Side-chain swaps in a nanobody against a TRAM domain-containing protein

The nanobody covered a surface near the N-terminus of its target, a TRAM domain-containing protein from Natrialbaceae. This surface ran from a short strand through a proline-containing loop to a helical stretch rich in glutamate, and took in an arginine from a later strand. All structures and effects described here were computed, by comparing predicted interfaces, and none was measured.

Target sequence: MTELTIPRDAGTEEASALVKEHVAVGDKVEIREADRTGGDDVAMTGEVTGIEPGYLELDGQSPKNGSPRYDEIRTVTRVDAETGGH

Starting nanobody: QVQLVESGGGLVQAGGSLRLSCAASGSISSIYSAGWYRQAPGKQRDFLAVITSKGTTAYADSVKGRFTISRDNAKNTAYLQMNSLKVEDTAVYYCAALFDIGSEDRYWGQGTQVTVSS

Predicted complex (target, then binder):
């Protein structure tokens, strides 16, 4: 299982570069968001449809509706790259 | 014990160029990602550039087009080429590296002074 962890002090530019290294458009991924309030992580899955300046686009969705901002990403896991590698 | 060793800083005239190096020593692992940062007196540390193990790069807008990050995997070393330097580029420059994709733990260099005079 290959899981990218984003450093807590990473800004948007650095986080986007790490994500770009880890995924490509067309990959299916699981994203866990860094919740600074200590609430439950929201894991989301989707197909990467864009690597935008401020957010990772999943399934063509907007950042308001299912596409995480880089500064909120805690981990990124490629689902299709590893059989059952959840 | 891993150490990052920065070199290449110094005094330069505005409009000039410098190349900073960041060599990882004592490491049995290759640099996964390397970044350059700077901090001027009284200011927060600013991100400048990052390069990943496969060569993906990103830059802060303030240095895009003037600064270029690169790496030499055989030497386990990252570089920052700084062109068209301005007085406002004066700062202590730091490199930082991650050695593992799943780790939050950065290793930091001690910093190298860059001073740009008019």

Numbering is sequential along each chain and follows no antibody scheme. In the starting model, the nanobody's CDR2 lay along the target helix from Glu13 to Glu21, and framework residues Tyr37 and Phe47 met target Glu14. CDR3 paired with the backbone of target Thr5, covered Pro7 and formed salt bridges to Asp9, Glu14 and Arg74. Each variant was built on and compared with the baseline, meaning the best design up to that point.

Thr56Met in CDR2 with Glu104Trp in CDR3 gave a large predicted loss. Thr56 had rested against target Ala17 and Lys20, while Glu104 had touched Thr5 and formed a salt bridge with Arg74. The variant could not be placed reliably on the target, so its contacts were unknown. Added bulk or the missing charge pair may have been responsible.

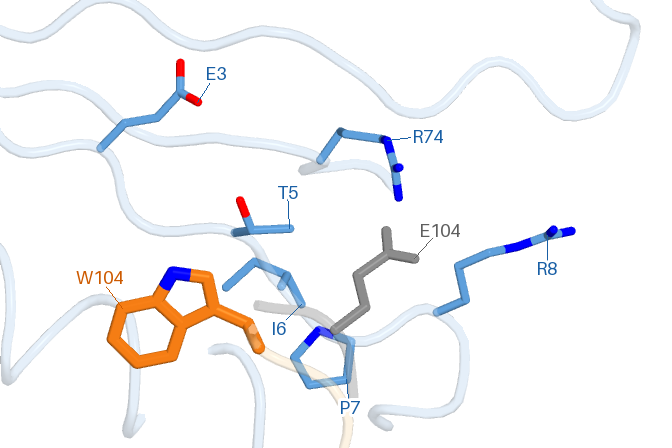
Glu104Trp laid onto the earlier design's pose near target Thr5, Arg8 and Arg74, with the old side chain gray, the new one orange and target residues blue. Each close-up shows one of several predicted models, with close polar atoms joined by dashes; the description keeps to bonds found in a majority of the models.

Thr52Ala, in CDR2, improved predicted binding and was carried forward. The threonine had contacted target Ala17, Leu18 and Glu21 and hydrogen-bonded to Glu21. Alanine kept only a packing contact with Glu21, but the binder's Gly55 and Thr56 gained hydrogen bonds to that glutamate. The smaller side chain probably let the loop settle around the carboxylate.

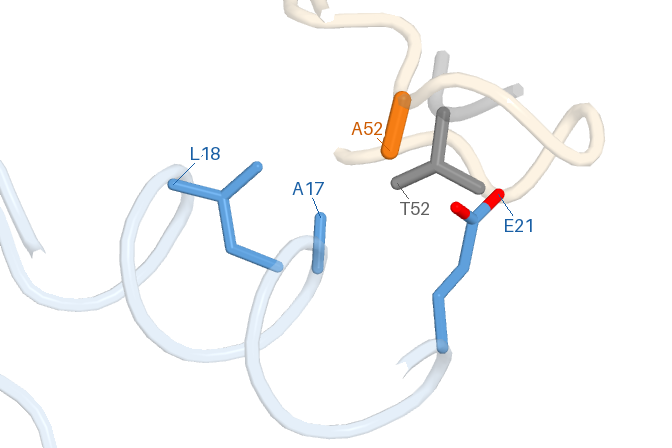
Thr52Ala beside target Ala17, Leu18 and Glu21.

Predicted binding fell sharply with Ala52Leu in CDR2 and Arg106Gln in CDR3. Ala52 had sat against target Glu21, and Arg106 had lain on Pro7 while pairing with Asp9 and Glu14. No dependable binding arrangement emerged. Leucine may have crowded the helix, and neutral glutamine could not form salt bridges, but the two effects were not separated.

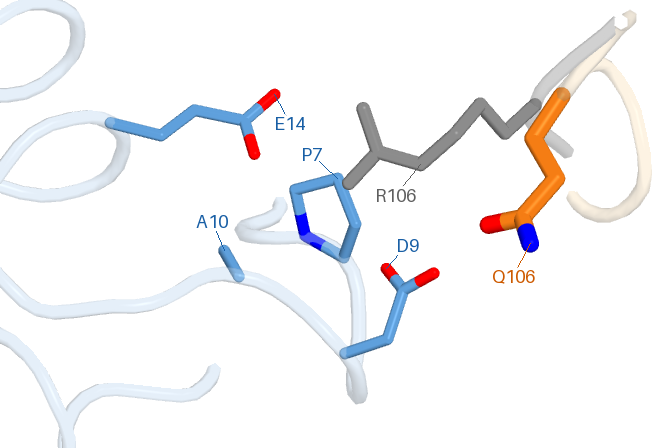
Arg106Gln laid onto the earlier design's pose, with target Pro7, Asp9 and Glu14.

The CDR2 pair Ser53Asn and Thr56Phe also produced a large predicted loss. Both original residues had hydrogen-bonded to target Glu21 through backbone and side chain, and Thr56 also touched Ala17. The variant's position on the target was uncertain. Small hydroxyl groups are good partners for a carboxylate, and removing both plausibly undid the hold on Glu21.

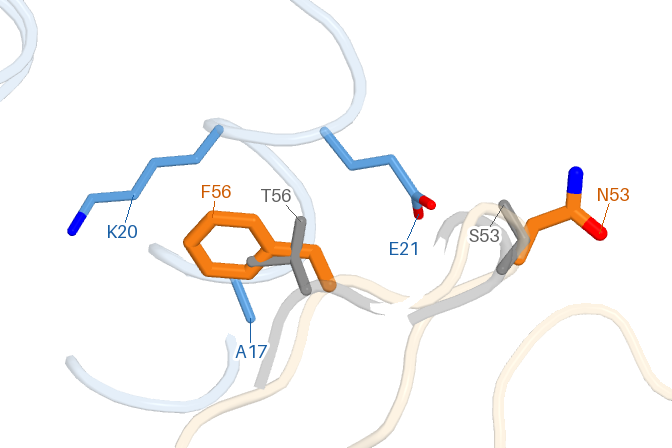
Thr56Phe and Ser53Asn with target Ala17, Lys20 and Glu21.

Tyr32Gly in CDR1, together with Gly102Thr and Ser103Arg in CDR3, reduced predicted binding. Tyr32 had grazed target Leu4 and Leu18, whereas glycine made no lasting contact. Thr102 kept the backbone hydrogen bond to target Thr5, and position 103 traded a faint contact with Thr5 for one with Pro7. These small changes did not clearly explain the loss, although removing a ring near two leucines may have contributed.

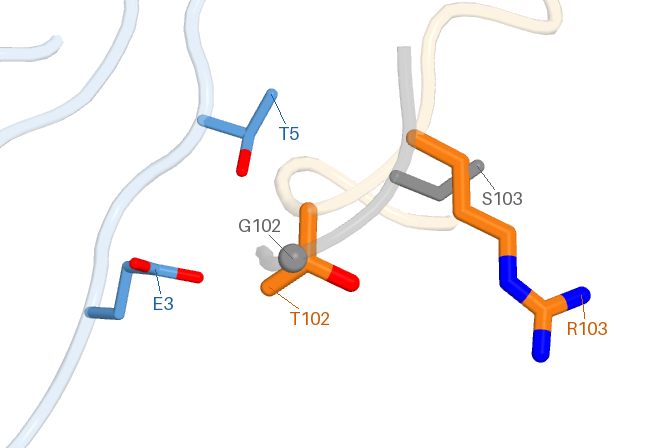
Gly102Thr and Ser103Arg near target Glu3 and Thr5.

A predicted gain followed Tyr32Phe in CDR1 with Ile101Arg in CDR3, and both swaps entered the baseline. Phe32 packed against target Leu4, which tyrosine had only brushed. Arg101 preserved the isoleucine's contacts with target Thr2 and Leu4 and its backbone pairing with Thr5, and added packing on Glu3 and a hydrogen bond to that residue's backbone. The binder's Lys54 also gained a bond to the backbone of target Glu21. A less polar ring suits leucine and a long cation suits an acidic strand, so either swap could have helped.

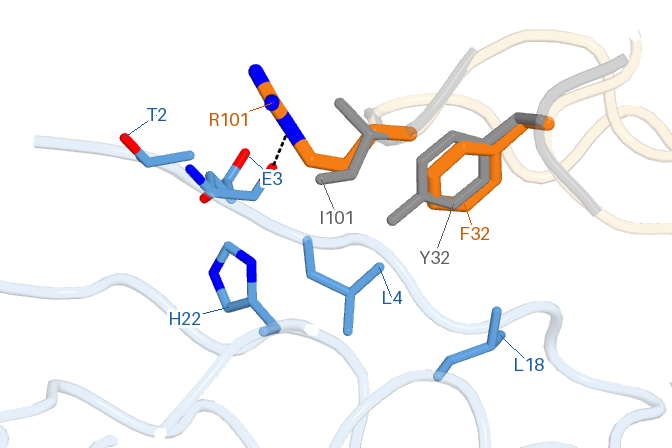
Ile101Arg and Tyr32Phe with target Thr2, Glu3, Leu4 and Leu18.

Lys54Glu and Tyr59Ile, both in CDR2, led to a predicted loss. Glu54 still bonded to target Glu21 through its own backbone, but lost the lysine's bond to the Glu21 backbone and brought two negative charges together. Ile59 gave up a marginal contact with target Glu13. Charge repulsion seemed the likelier cause, though it was not tested alone.

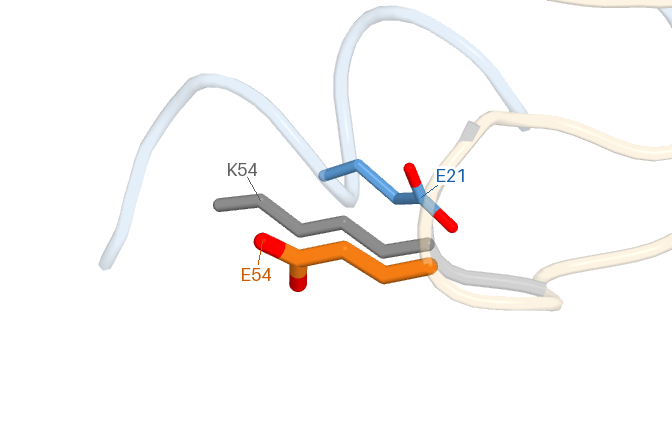
Lys54Glu next to target Glu21.

Predicted binding was likewise reduced by Thr56Gln with Tyr59Arg in CDR2. Gln56 retained contact with target Ala17 and Glu21, kept the backbone bond and reached Lys20, but lacked the threonine's side-chain hydrogen bond to Glu21. Arg59, like tyrosine, only skimmed target Glu13. The wider contact apparently did not make up for the lost hydroxyl.

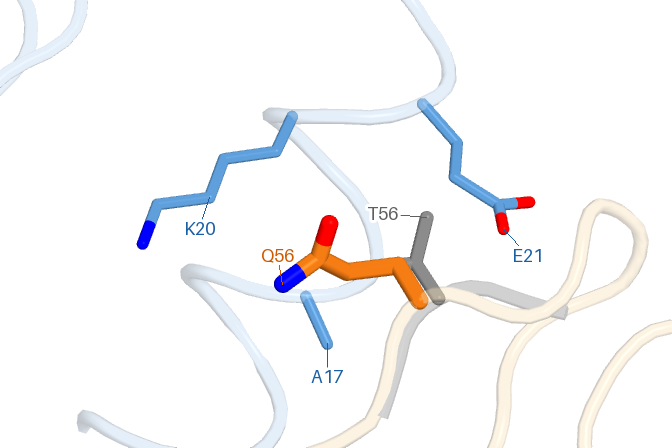
Thr56Gln against target Ala17, Lys20 and Glu21.

Combining Phe32Leu in CDR1 with Thr56Gly in CDR2 greatly reduced predicted binding. The swaps removed the ring that lay on target Leu4 and the side chain that touched Ala17 and bonded to Glu21, and the resulting complex could not be modelled with confidence. Weakening the hold on strand and helix at once may have been too much.

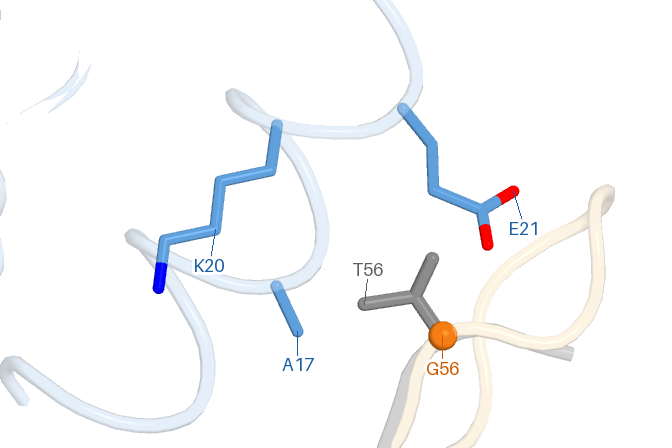
Thr56Gly with target Ala17, Lys20 and Glu21.

Glu104Asp in CDR3 left predicted binding essentially unchanged, and the baseline kept glutamate. In this baseline Glu104 formed salt bridges with target Arg8 and Arg74. Aspartate maintained both while its packing shifted from Thr5 to Pro7, suggesting that the flexible arginines could accommodate an acid of either length.

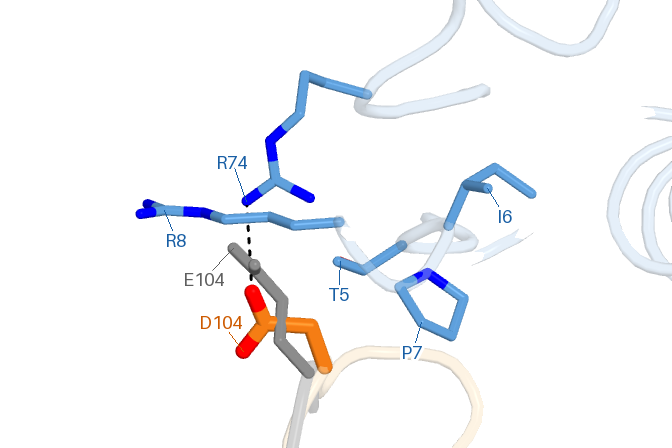
Glu104Asp among target Thr5, Pro7, Arg8 and Arg74.

Gly55Glu in CDR2 with Leu98Tyr in CDR3 brought a large predicted loss. Position 55 kept its backbone bond to target Glu21, and position 98 stayed on Pro7. Nearby, however, the binder's Lys54 lost its bond to the Glu21 backbone and Gly102 lost its bond to target Thr5. The larger side chains may have displaced both loops from their preferred positions.

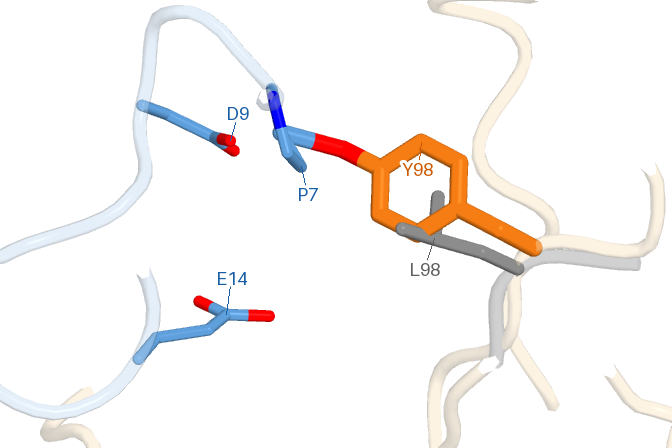
Leu98Tyr near target Pro7, Asp9 and Glu14.

Ser53Pro in CDR2 and Gly102Glu in CDR3 improved predicted binding, and this variant became the baseline. Proline gave up the serine's hydrogen bonds to target Glu21 and only brushed Leu18 and Glu21. Glu102 kept the backbone bond to target Thr5 and leaned on Glu3 despite their like charges. The binder's Ala52 gained contact with Ala17, while Lys54 lost its bond to the Glu21 backbone and Glu104 moved off Thr5. These contacts did not account for the gain; stiffening of CDR2 by proline was one possibility.

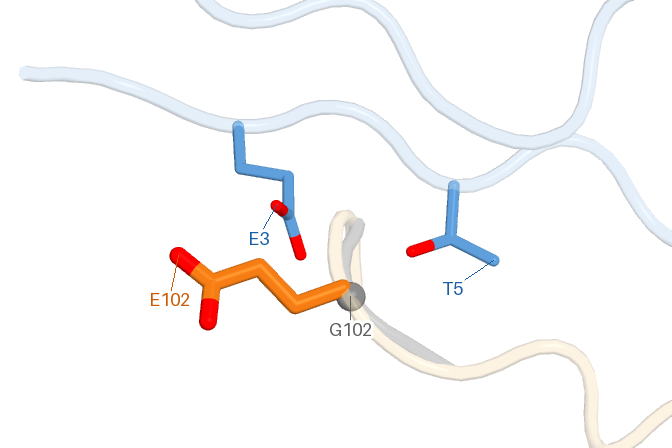
Gly102Glu beside target Glu3 and Thr5.

On its own, Ser103Glu in CDR3 gave a predicted loss. Either side chain made only glancing contact with target Thr5. Elsewhere, the binder's Tyr37 regained a hydrogen bond to target Glu14 seen in the starting model, but Ala52 came away from Ala17 and Arg101 from Leu4. The effect therefore appeared to be indirect.

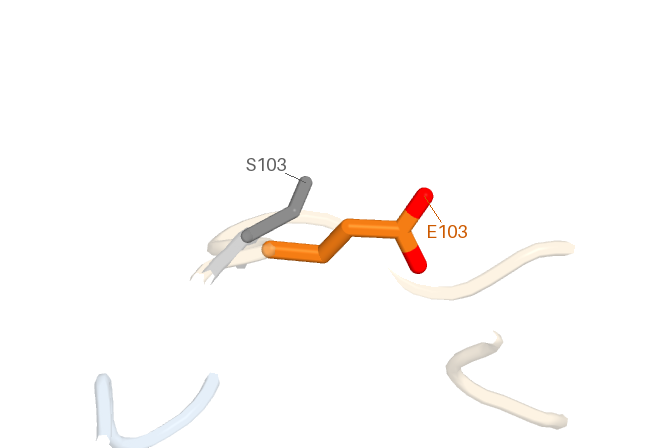
Ser103Glu, with no target residue close enough to be drawn.

The CDR3 charge reversal Glu104Arg reduced predicted binding. Glutamate had touched target Pro7 and paired with Arg8 and Arg74. Arginine lay against Thr5 and both of those arginines, probably replacing attraction with repulsion. The binder's Glu102 also lost contact with target Glu3, and a new salt bridge from Asp105 to Arg8 was evidently not enough to compensate.

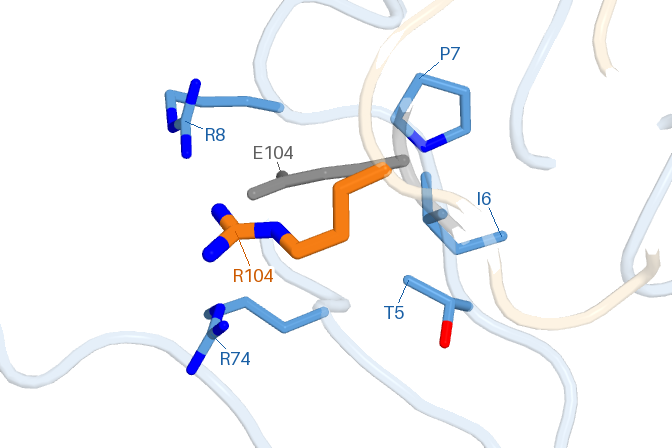
Glu104Arg with target Thr5, Arg8 and Arg74.

Pro53Arg in CDR2, with Asp100Ser and Glu104Tyr in CDR3, resulted in a predicted loss. Arg53 restored a backbone bond to target Glu21, and position 100 had no persistent contact before or after. Tyr104 exchanged the salt bridges and Pro7 contact for packing on target Thr5 and a backbone-to-backbone bond with Arg8. The binder's Tyr37 bonded to Glu14, while Ala52 and Glu102 lost their contacts with Ala17 and Glu3. This mixed picture pointed to no single swap.

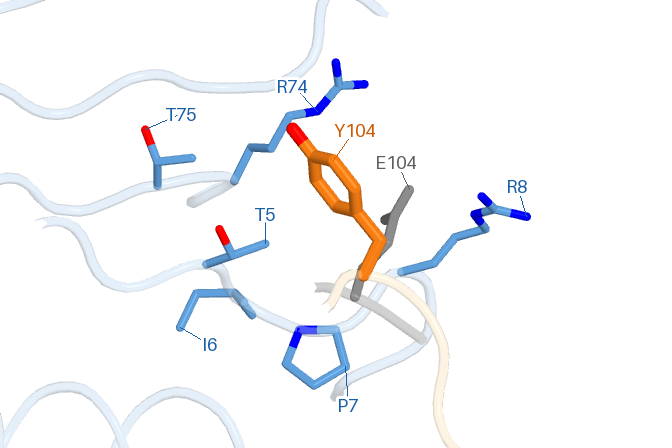
Glu104Tyr near target Thr5, Pro7, Arg8 and Arg74.

Asp100Ser, Ser103Glu and Glu104Tyr, all in CDR3, yielded a predicted gain and were kept. Tyr104 again gave up the salt bridges and bonded to the backbone of target Arg8, but now lay across Thr5, Pro7 and Arg8, while the binder's Asp105 took over the salt bridge to Arg8. Ser100 made no stable contact, and Glu103 only grazed Thr5 and Pro7. Framework Tyr37 and Phe47 gained contacts with target Glu14, whereas Ala52, Arg101 and Glu102 lost packing on Ala17, Leu4 and Glu3, respectively. Every one of these swaps had appeared in a losing variant, so the benefit seemed to depend on their combination, on retaining Pro53, or on both.

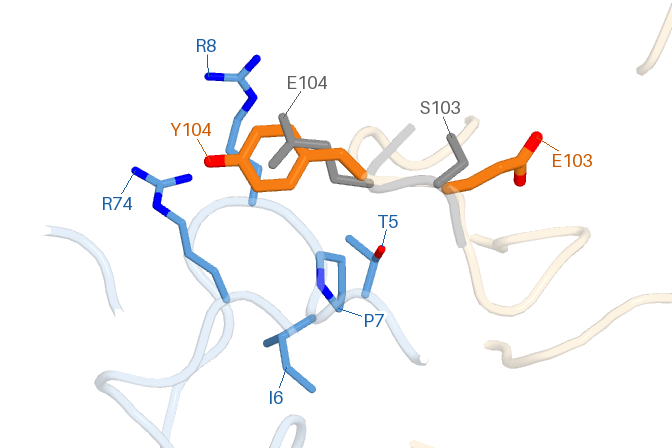
Glu104Tyr and Ser103Glu with target Thr5, Pro7, Arg8 and Arg74.

Predicted binding dropped steeply with Phe32Ala in CDR1 and Arg106Tyr in CDR3. Alanine no longer reached target Leu4. Tyr106 remained on Pro7 but lacked the arginine's salt bridge to Glu14 and its bond to the Arg8 backbone. The binder's Arg101 also lost packing on target Thr2 and Glu3. Ala52 and Lys54 gained contacts on the target helix, which apparently could not offset the damage elsewhere.

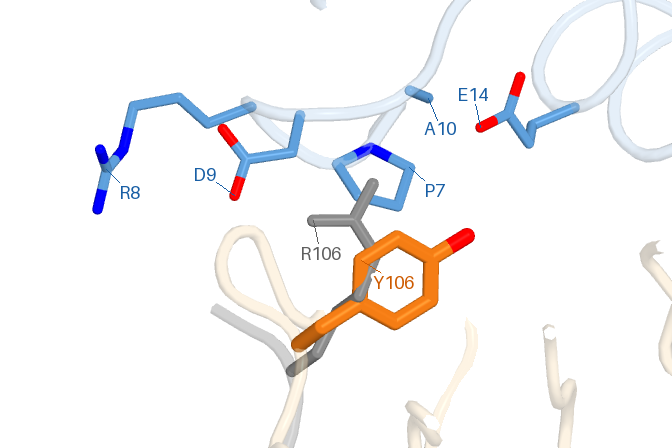
Arg106Tyr among target Pro7, Arg8, Asp9 and Glu14.

Ala58Phe in CDR2 caused a predicted loss. Alanine had touched only target Glu13, whereas the ring spread over Glu13, Ser16, Ala17 and Lys20, and the binder's Ala52 regained contact with Ala17. The added contacts did not explain the result, but covering a largely polar patch with a nonpolar ring may have been costly.

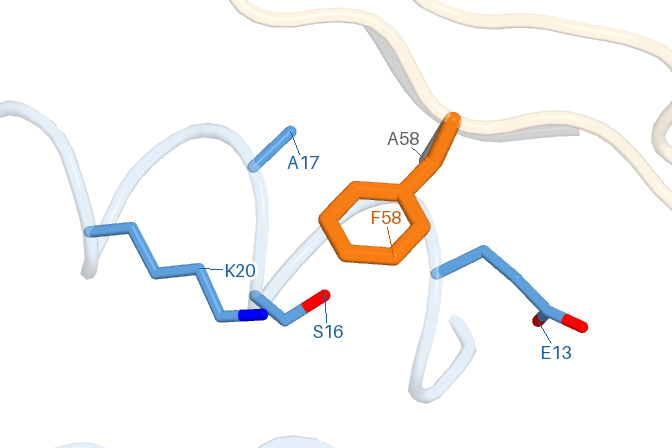
Ala58Phe against target Glu13, Ser16, Ala17 and Lys20.

A large predicted loss came with Leu98Trp and Glu103Thr in CDR3. Leu98 had packed against target Pro7, while Glu103 had been at the fringe of the interface near Thr5 and Pro7. The variant had no well-defined placement on the target. As with tyrosine earlier, a large aromatic group may not have fitted at position 98, though neither was tried alone.

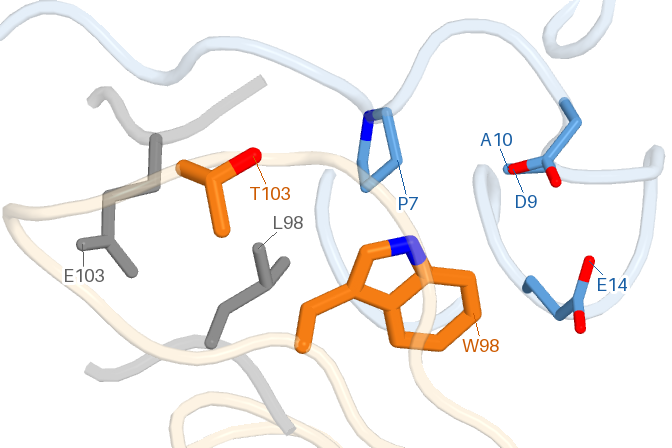
Leu98Trp and Glu103Thr with target Pro7, Asp9, Ala10 and Glu14.

The best design overall carried Tyr32Phe, Thr52Ala, Ser53Pro, Asp100Ser, Ile101Arg, Gly102Glu, Ser103Glu and Glu104Tyr. It showed a large predicted gain over the starting nanobody, and its interface was modelled with confidence.

Final nanobody: QVQLVESGGGLVQAGGSLRLSCAASGSISSIFSAGWYRQAPGKQRDFLAVIAPKGTTAYADSVKGRFTISRDNAKNTAYLQMNSLKVEDTAVYYCAALFSREEYDRYWGQGTQVTVSS

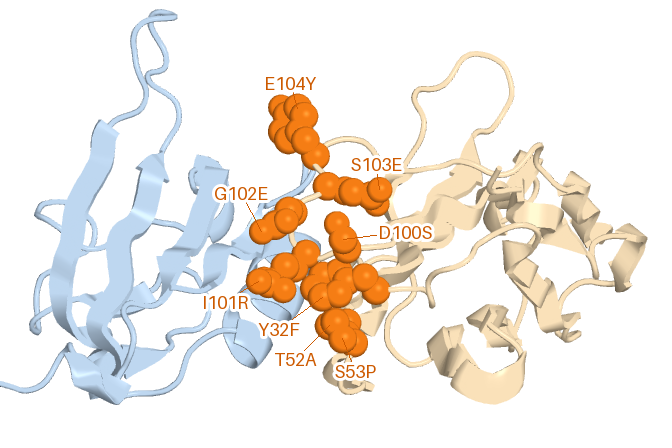
The whole final complex, with the target pale blue, the binder pale orange and the side chains that differ from the start as orange spheres.

Along the target helix, the predictions favored a compact CDR2 wrapped around Glu21, with hydrogen bonds from the backbone of binder positions 54 to 56 and from the Thr56 hydroxyl. Single swaps supported alanine over threonine at position 52 and over phenylalanine at 58. Every variant that replaced Thr56 fared worse, although each carried a second swap. Target Glu14 was held by the binder's Tyr37, Phe47 and Val50 and by the positive charge of Arg106.

Along the target strand and loop, the predictions favored an aromatic ring at binder position 32 against Leu4, leucine at 98 against Pro7, and backbone pairing from Arg101 to Thr5 and from Tyr104 to Arg8. Position 104 accepted either acid, or tyrosine in a setting where Asp105 paired with target Arg8. Much of this evidence came from combined swaps, which are best carried over together. The changes to avoid, on these predictions, were added bulk at binder positions 52, 58 and 98, loss of the ring at 32, replacement of Thr56 or Arg106, an acid beside target Glu21, and a positive charge facing target Arg8 and Arg74.